Substitutions in a minibinder against a Cof-like hydrolase

The target is a Cof-like hydrolase from Eubacteriales, and the sequence shown may be one domain of it.

Target sequence: MDIKCIALDLDRTTLNAQGKLSKANEEAIRKAVAKGIHVCIASGRAFDTLPQDVVSIPGIEYAITSNGAAVYRIQDKQCLRSYVLTEQSVKKILELTKDFPVTYEGFIRGTAYAAKEYIEDPVKFGATEHAVAYVQSTRHLQDDIVSFLKQHDDELDSMDIVVKDEAQKQKVIEVLKAEVEDIYITSSISQLVEISYKDAGKRSGVKFITEYLGLNPKQVAAFGDADNDIDMLEYAGCGIAMENASNGLLAVADVVTLHHDRDGVAYALKNILKCID

Starting minibinder sequence: MEEEDREEVEDILRRLREADEDDEEVQEEAASELIEIARRKLERRGVDNVDEEELAELVAMLVRFLKVNGNASVEKAMDTLDGIVDFIESQQ

Backbone model:
């Protein structure tokens, strides 16, 4: 296998249980770069919310963000491709979900905005204790998130519906899939329904980068852990699931690597892809 | 010897595919057989001091993957097992 590009999911893949990049994974990524392999991030996170200890590594070139809605070149922060939700979709989403026990986030050109109540107490809304600092440090507070989203309904990279209760989450997903035509729905985090334009998805982001670089999908390896990674792993010539991956992702992957808290990315680069020493 | 290992892995895959998802006995048998294959590969490389607990953990990962992924080929299972062997050897 002649790998020329690797696409890296972050949370529960490249980052450890503390949300940090381990020395082993960093060293392996640097070695891959030294061998001329292109490295891109593929994340549900918005560009301005990406962890600095990953984006600061020399040679990580591209970030597929907001589950593929926006693709950036990291060096100069240029948006290379973007899909925005239509104003019709945003209006419909807000109308359809107004009577559910939910709140919202919105993302505009890589910047995250969230409801005041969610930022002030993320655990109350279903976030884990570990995510509190992330939410509080990366979101711009909005006193009236619904009015904000209506005001900006033609420029959203994506939006999240924050819903703690799993049964309500599934009802929201069902209603949106039935009633809103031009959207892509995924969930990489239990309390979030993540919504982008229909042509988004990590697959579309990786495909864009692959074509942008003049590469064949067979030259791409992709790493992931969750169902929002399925389309990306199926596209890549080598789809690598973490040991901690969902059964849905394991079912479509080409190979499995170690747990994200045991340097599974470094392990795979050395022992599976054999693209570093 | 590689042909024998391949035939054993092929048989393991077949049995895992035929078993119910909750059949722990088949998974335990698969793990034991894969560990034995890995031990023979390590012996052929002259590796004396194998971390048995680590080997068992890595093989358990492979068994779960093979159980869930109905499309895994014998070649990919062999490649993954060889990666485990390489990793265990490197721990010496």
């Amino acid at each position: 296998m002649d790998i020329k590009c690797i696409a890296l999911d972050l949370d529960r893949t490249t980052l450890n249980a503390q949300g940090k990049l381990s020395k082993a994974n960093e060293e392996a990524i640097r070695k891959a770069v030294a061998k001329g392999i292109h490295v891109c991030i593929a994340s549900g996170r918005a560009f301005d919310t990406l962890p600095q200890d990953v984006v600061s590594i020399p040679g990580i070139e591209y970030a597929i963000t907001s589950n593929g809605a926006a693709v950036y070149r990291i060096q100069d922060k240029q948006c290379l491709r973007s899909y925005v939700l239509t104003e019709q979709s945003v209006k419909k989403i807000l109308e359809l979900t107004k009577d559910f026990p939910v709140t919202y986030e919105g993302f505009i050109r890589g910047t995250a905005y969230a409801a005041k109540e969610y930022i002030e107490d993320p655990v109350k809304f279903g976030a884990t204790e570990h995510a509190v600092a992330y939410v509080q440090s990366t979101r711009h507070l909005q006193d009236d998130i619904v009015s904000f989203l209506k005001q900006h309904d033609d420029e959203l990279d994506s939006m999240d519906i924050v819903v703690k209760d799993e049964a309500q989450k599934q009802k929201v997903i069902e209603v949106l899939k039935a009633e809103v035509e031009d959207i892509y729905i995924t969930s990489s985090i239990s309390q979030l329904v993540e919504i982008s334009y229909k042509d988004a998805g990590k697959r579309s982001g990786v495909k864009f980068i692959t074509e942008y670089l003049g590469l064949n999908p067979k030259q791409v390896a992709a790493f992931g852990d969750a169902d929002n990674d399925i389309d990306m792993l199926e596209y890549a010539g080598c789809g690598i699931a973490m040991e901690n991956a969902s059964n849905g992702l394991l079912a479509v992957a080409d190979v499995v690597t170690l747990h994200h808290d045991r340097d599974g990315v470094a392990y795979a680069l050395k022992n599976i892809l054999k693209c570093i020493d | 010897m590689e042909e024998e290992d391949r035939e054993e892995v092929e048989d393991i895959l077949r049995r895992l595919r035929e078993a119910d998802e909750d059949d722990e006995e088949v998974q335990e048998e698969a793990a034991s057989e894969l560990i034995e294959i890995a031990r023979r590969k390590l012996e052929r490389r002259g590796v004396d001091n194998v971390d048995e607990e680590e080997l068992a953990e890595l093989v358990a990962m492979l068994v779960r993957f093979l159980k869930v992924n109905g499309n895994a080929s014998v070649e990919k299972a062999m490649d993954t097992l060889d990666g485990i062997v390489d990793f265990i050897e490197s721990q010496q």

All structures and binding effects described here are computed, not measured.

The first candidate makes the substitution V68->I in the binder's third helix, where valine rests against N247, L250 and A251 of a target helix. The effect on target binding is a probable improvement. Isoleucine keeps the same partners and the binder's F65 now reaches L250, although its R64 loses a hydrogen bond to the A245 backbone. The extra carbon likely fills this largely nonpolar patch more snugly. This candidate becomes the template, the best design so far, on which further substitutions are made.

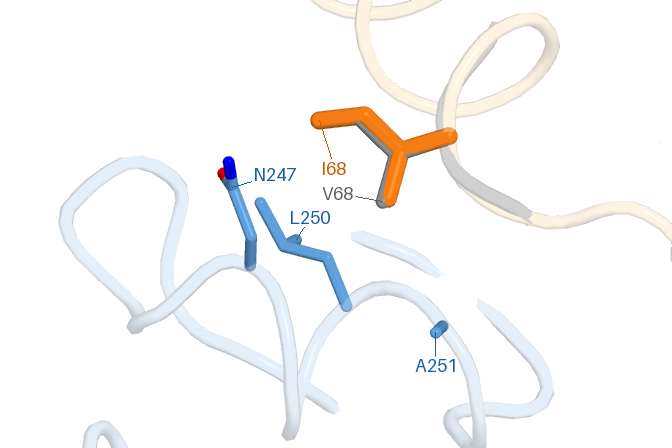
V68->I is shown with target residues N247, L250 and A251, with the old side chain in gray, the new one in orange and the target's residues in blue. In every panel, a dashed line is a polar contact in that particular model; a bond that most other predictions lack is treated as absent in the text.

G83->M adds a side chain in the binder's fourth helix, where the glycine backbone hydrogen-bonds to the target's Y267. Predicted binding after this substitution is worse than that of the template. Methionine touches V256, T257, L258 and Y267, but the backbone bond disappears, and the binder's M61 loses T257 and L258. Despite some gains nearby, the new side chain seems to compete for space that M61 already uses. The template keeps G83.

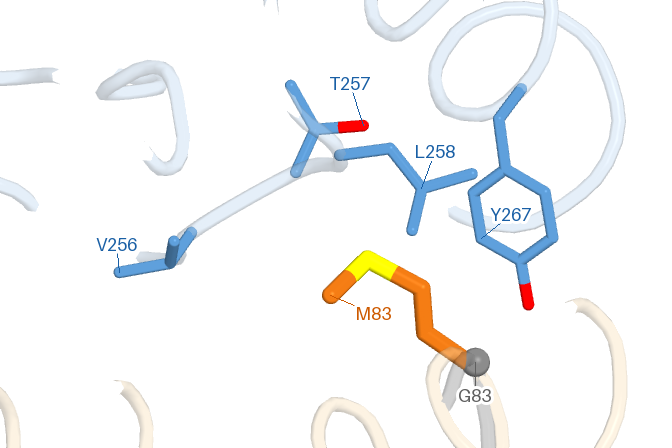
G83->M is shown with target residues V256, T257, L258 and Y267, with the old binder laid onto the new pose.

D86->N removes a charge from the fourth helix, where aspartate forms a salt bridge with the target's K274. As a result, predicted affinity increases. Asparagine gives up the salt bridge, lies against the target's N271 and hydrogen-bonds to its backbone. Unlike aspartate, an amide can donate a hydrogen bond to a backbone carbonyl, which may be worth more here than pairing with a flexible lysine. N86 joins I68 in the template.

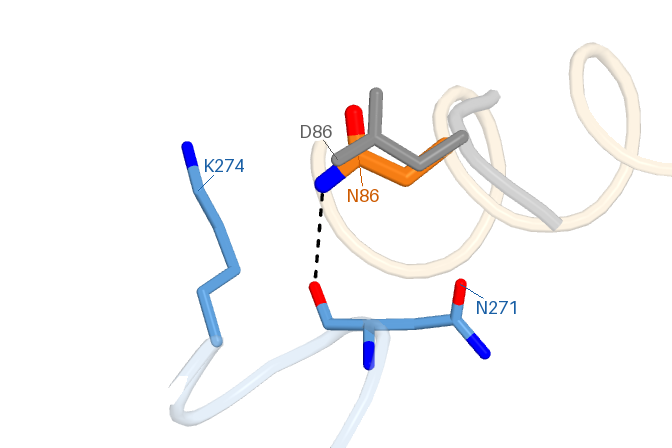
D86->N is shown with target residues N271 and K274.

I68->W places a large aromatic ring where isoleucine meets the target's N247, L250 and A251. The substitution is a probable impairment to binding. Tryptophan hydrogen-bonds to N247 and still touches L250, but no longer A251. The binder's E57 and R64 gain contacts, while M61 loses T257, F65 loses L250 and I84 loses its backbone bond to Y267. The site appears to have room for a little more than valine, but not for an indole, so I68 stays.

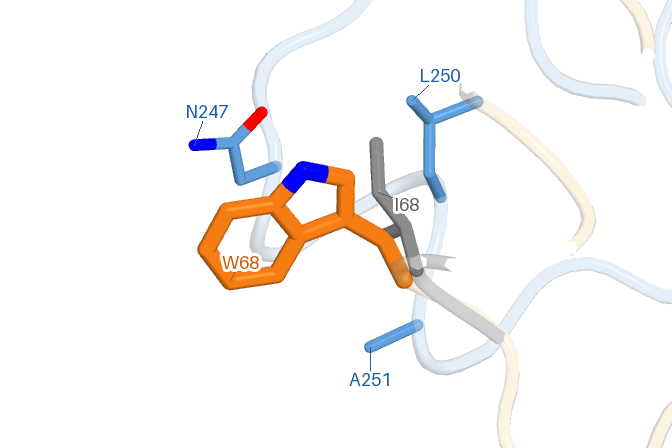
I68->W is shown with target residues N247, L250 and A251.

G83->R puts a long, charged side chain on the glycine whose backbone bonds to the target's Y267. Modelled binding after the substitution is far worse than that of the template. Arginine touches I272, the Y267 bond is lost and the binder shifts on the target, parting M61 from T257 and F65 from L250 and D254. Together with the methionine result, this suggests that the helix must approach too closely here to accommodate a long side chain. Glycine is retained.

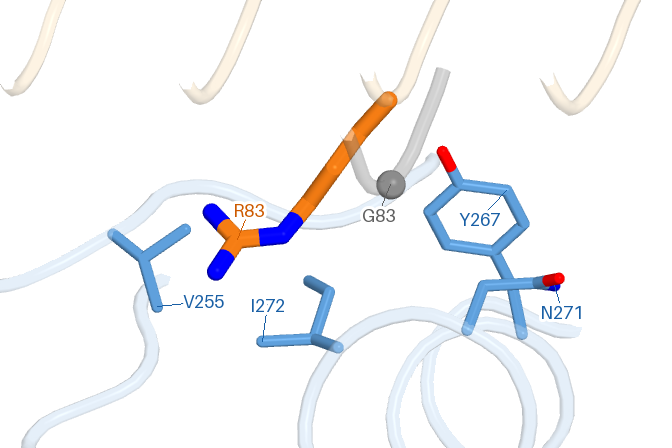
G83->R is shown with target residues V255, Y267, N271 and I272.

T80->N alters a fourth-helix threonine that only grazes V255 and V256 in a target strand. With this substitution, computed affinity increases. Asparagine hydrogen-bonds to the backbone of both D254 and V256, with no contacts lost elsewhere. Its amide reaches further than the threonine hydroxyl and can both donate and accept, which probably suits the exposed backbone along the strand's edge. N80 is carried forward with I68 and N86.

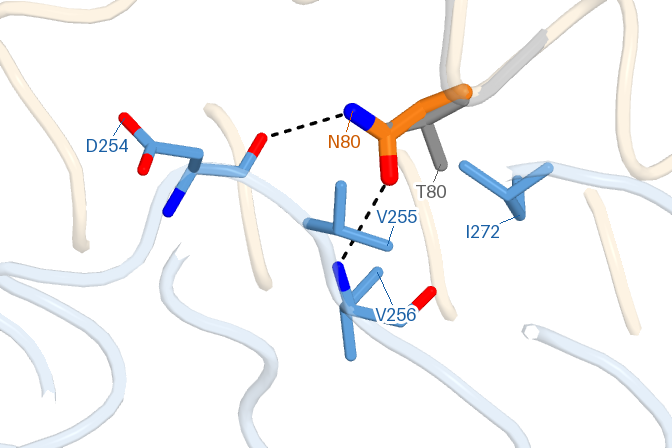
T80->N is shown with target residues D254, V255, V256 and I272.

K76->I replaces a fourth-helix lysine that lies against the target's D254 and forms a salt bridge with it. For binding, this is a probable wash. Isoleucine preserves the contact without the charge pairing. The salt bridge therefore seems to add little, perhaps because water competes for both charges. The template keeps K76.

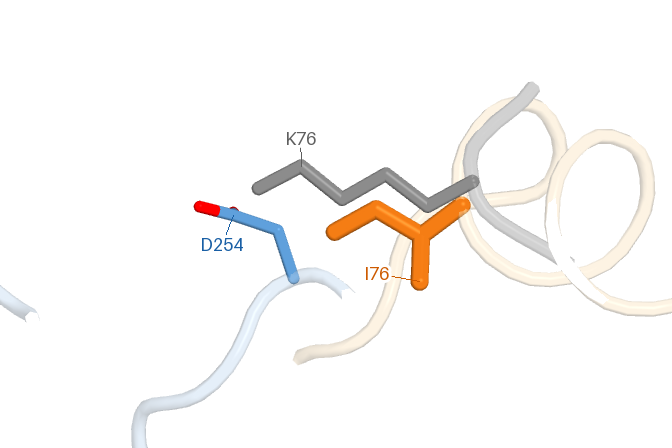
K76->I is shown with target residue D254.

I84->L exchanges one aliphatic isomer for another at a fourth-helix position that hydrogen-bonds to the target's Y267 through its backbone. Predicted binding afterward is on par with that of the template. Leucine keeps this bond, although the neighboring G83 loses its own. Because position 84 engages the target through its main chain, side-chain branching probably matters little. I84 remains.

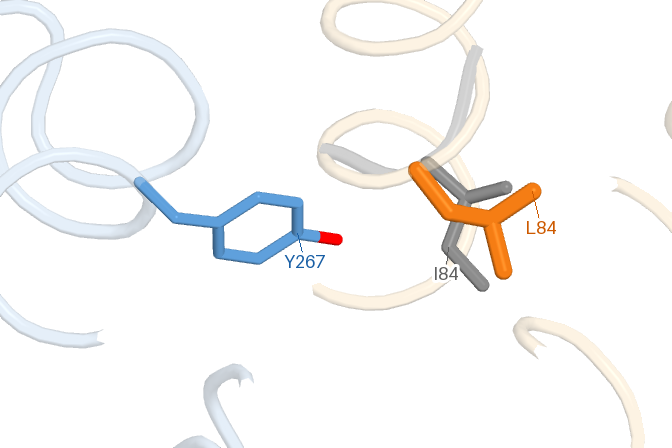
I84->L is shown with target residue Y267.

N69->F changes the binder loop that follows the third helix, where asparagine touches the target's A251 and hydrogen-bonds to the backbone of L250, A251 and A253. As a result of the substitution, predicted affinity decreases. Phenylalanine retains only the touch on A251. The binder's I68 also loses N247, and N80 loses its bond to D254 while gaining contact with V255. The backbone at the end of this target helix likely needs a polar partner, a role the ring cannot fill, and N69 is kept.

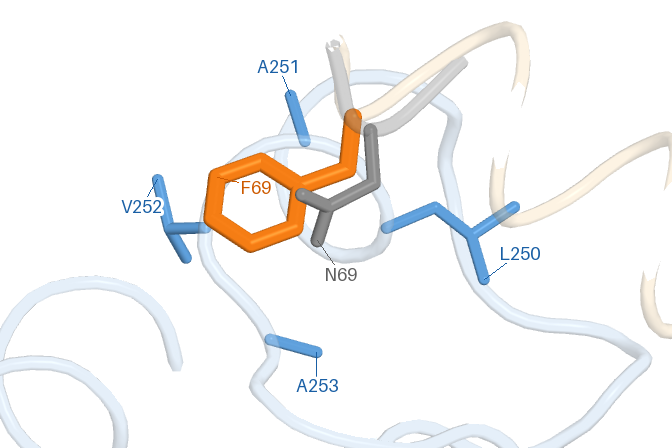
N69->F is shown with target residues L250, A251, V252 and A253.

F65->M replaces a third-helix ring that covers the target's L250, A253, D254, V255 and V256. The effect on binding is a probable wash. Methionine still reaches L250, V255 and V256, though N69 loses its bond to L250 and K76 its salt bridge. Covering these nonpolar residues appears to matter more than doing so with an aromatic ring. The template retains F65.

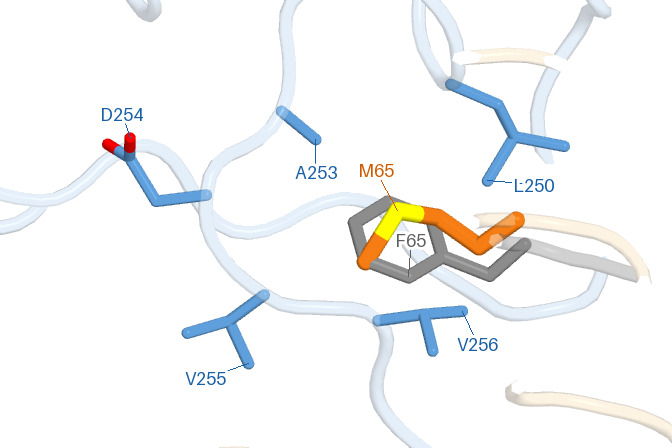
F65->M is shown with target residues L250, A253, D254, V255 and V256.

E57->D shortens a third-helix glutamate that, in the current template, makes only marginal contact with the target's R262. Computed binding after the substitution matches that of the template. Aspartate has no persistent contact with the target. There is probably little to lose here, since the binder's E54 already pairs with R262. E57 is left in place.

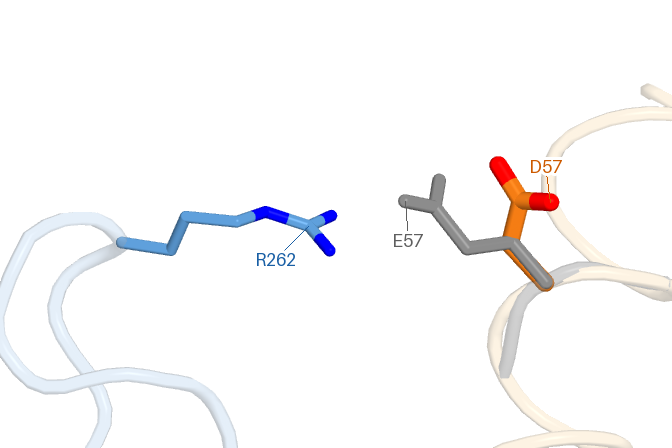
E57->D is shown with target residue R262.

I84->V trims the side chain of the isoleucine whose backbone bonds to the target's Y267. Predicted affinity holds. Valine maintains the bond, and other contacts are unchanged. As with leucine, the result suggests that similar aliphatic side chains are interchangeable here, and the template keeps I84.

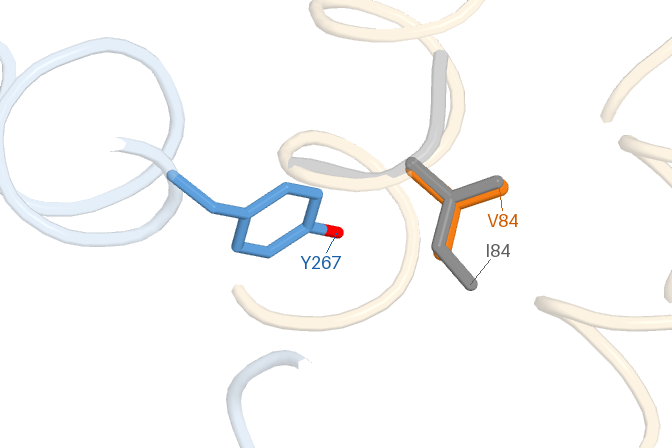
I84->V is shown with target residue Y267.

N80->F substitutes a ring for the amide that hydrogen-bonds to the target backbone at D254 and V256. This is a probable impairment to binding, and a large one. Phenylalanine rests against V256 but cannot form those bonds. Although the binder's R64 regains its bond to A245, F65 loses L250, K76 loses close contact with D254 and G83 loses its bond to Y267. The ring likely leaves the strand's edge unsatisfied and crowds its neighbors. Asparagine, favored over both threonine and phenylalanine, stays.

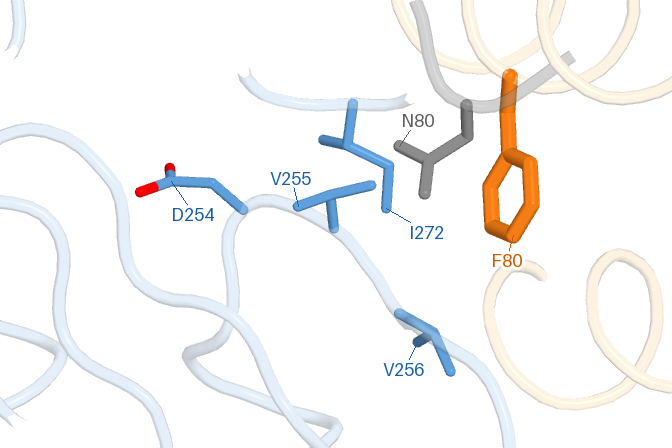
N80->F is shown with target residues D254, V255, V256 and I272.

F87->Y adds a hydroxyl to a fourth-helix ring that sits against the target's Y267 and N271. Modelled binding after the substitution is on par with that of the template. Tyrosine keeps both partners and adds a hydrogen bond to N271 involving the backbone, while G83 loses its bond to Y267. The ring common to both residues probably supplies most of the benefit. F87 is retained.

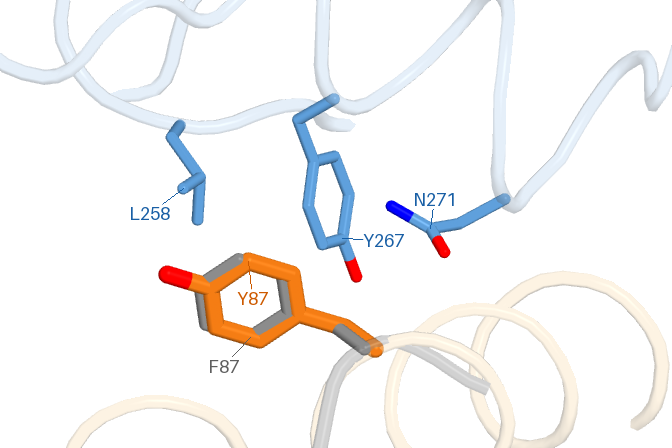
F87->Y is shown with target residues L258, Y267 and N271.

F87->L puts a smaller, aliphatic side chain in place of the same ring against Y267 and N271. As a result, predicted affinity decreases. Leucine touches Y267 but not N271, and the binder's E54 loses its salt bridge with R262, a change the local contacts do not explain. Since tyrosine is tolerated, a broad aromatic side chain seems necessary to span both target residues. The template keeps F87.

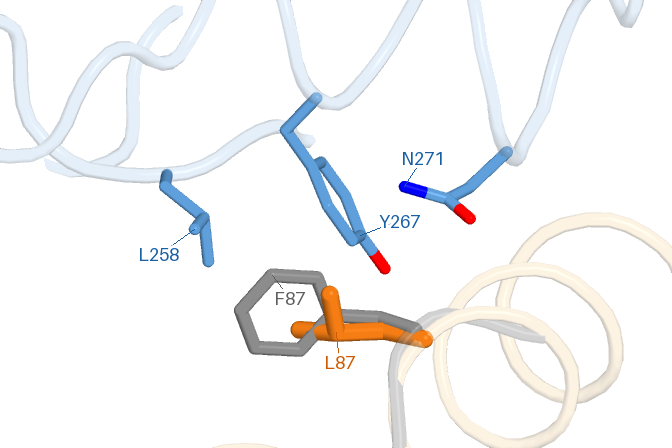
F87->L is shown with target residues L258, Y267 and N271.

The best design overall carries V68->I/T80->N/D86->N. It is predicted to bind far better than the starting design, and its interface is modelled with confidence.

Final minibinder sequence: MEEEDREEVEDILRRLREADEDDEEVQEEAASELIEIARRKLERRGVDNVDEEELAELVAMLVRFLKINGNASVEKAMDNLDGIVNFIESQQ

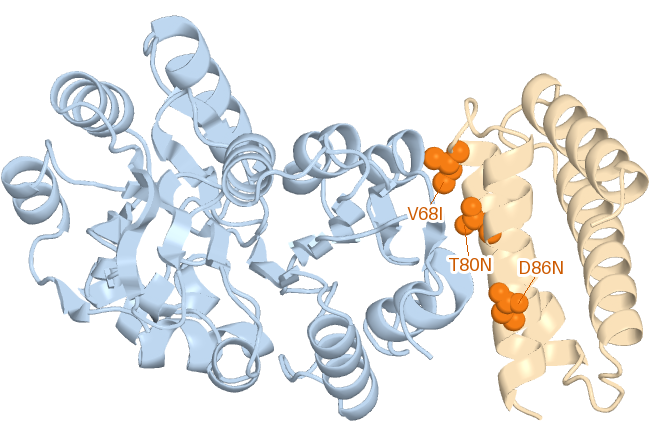
The whole final complex is shown with the target in pale blue, the binder in pale orange and the side chains that differ from the start as orange spheres.

Against this target, the predictions favor a close nonpolar fit supported by hydrogen bonds to the target's backbone. Asparagine suits binder positions 69, 80 and 86, where it meets the backbone at L250, A251 and A253, at D254 and V256, and at N271, respectively. Position 68 favors isoleucine against N247, L250 and A251. Position 65 accepts phenylalanine or methionine over L250, V255 and V256, position 83 favors glycine beside Y267, and position 87 favors an aromatic ring across Y267 and N271. The binder's E54, M61 and R64 also contact the target, but are untested, while positions 57, 76 and 84 tolerate the substitutions tried. The predictions argue against long side chains at 83, tryptophan at 68, leucine at 87 and trading the amide at 69 or 80 for a nonpolar ring.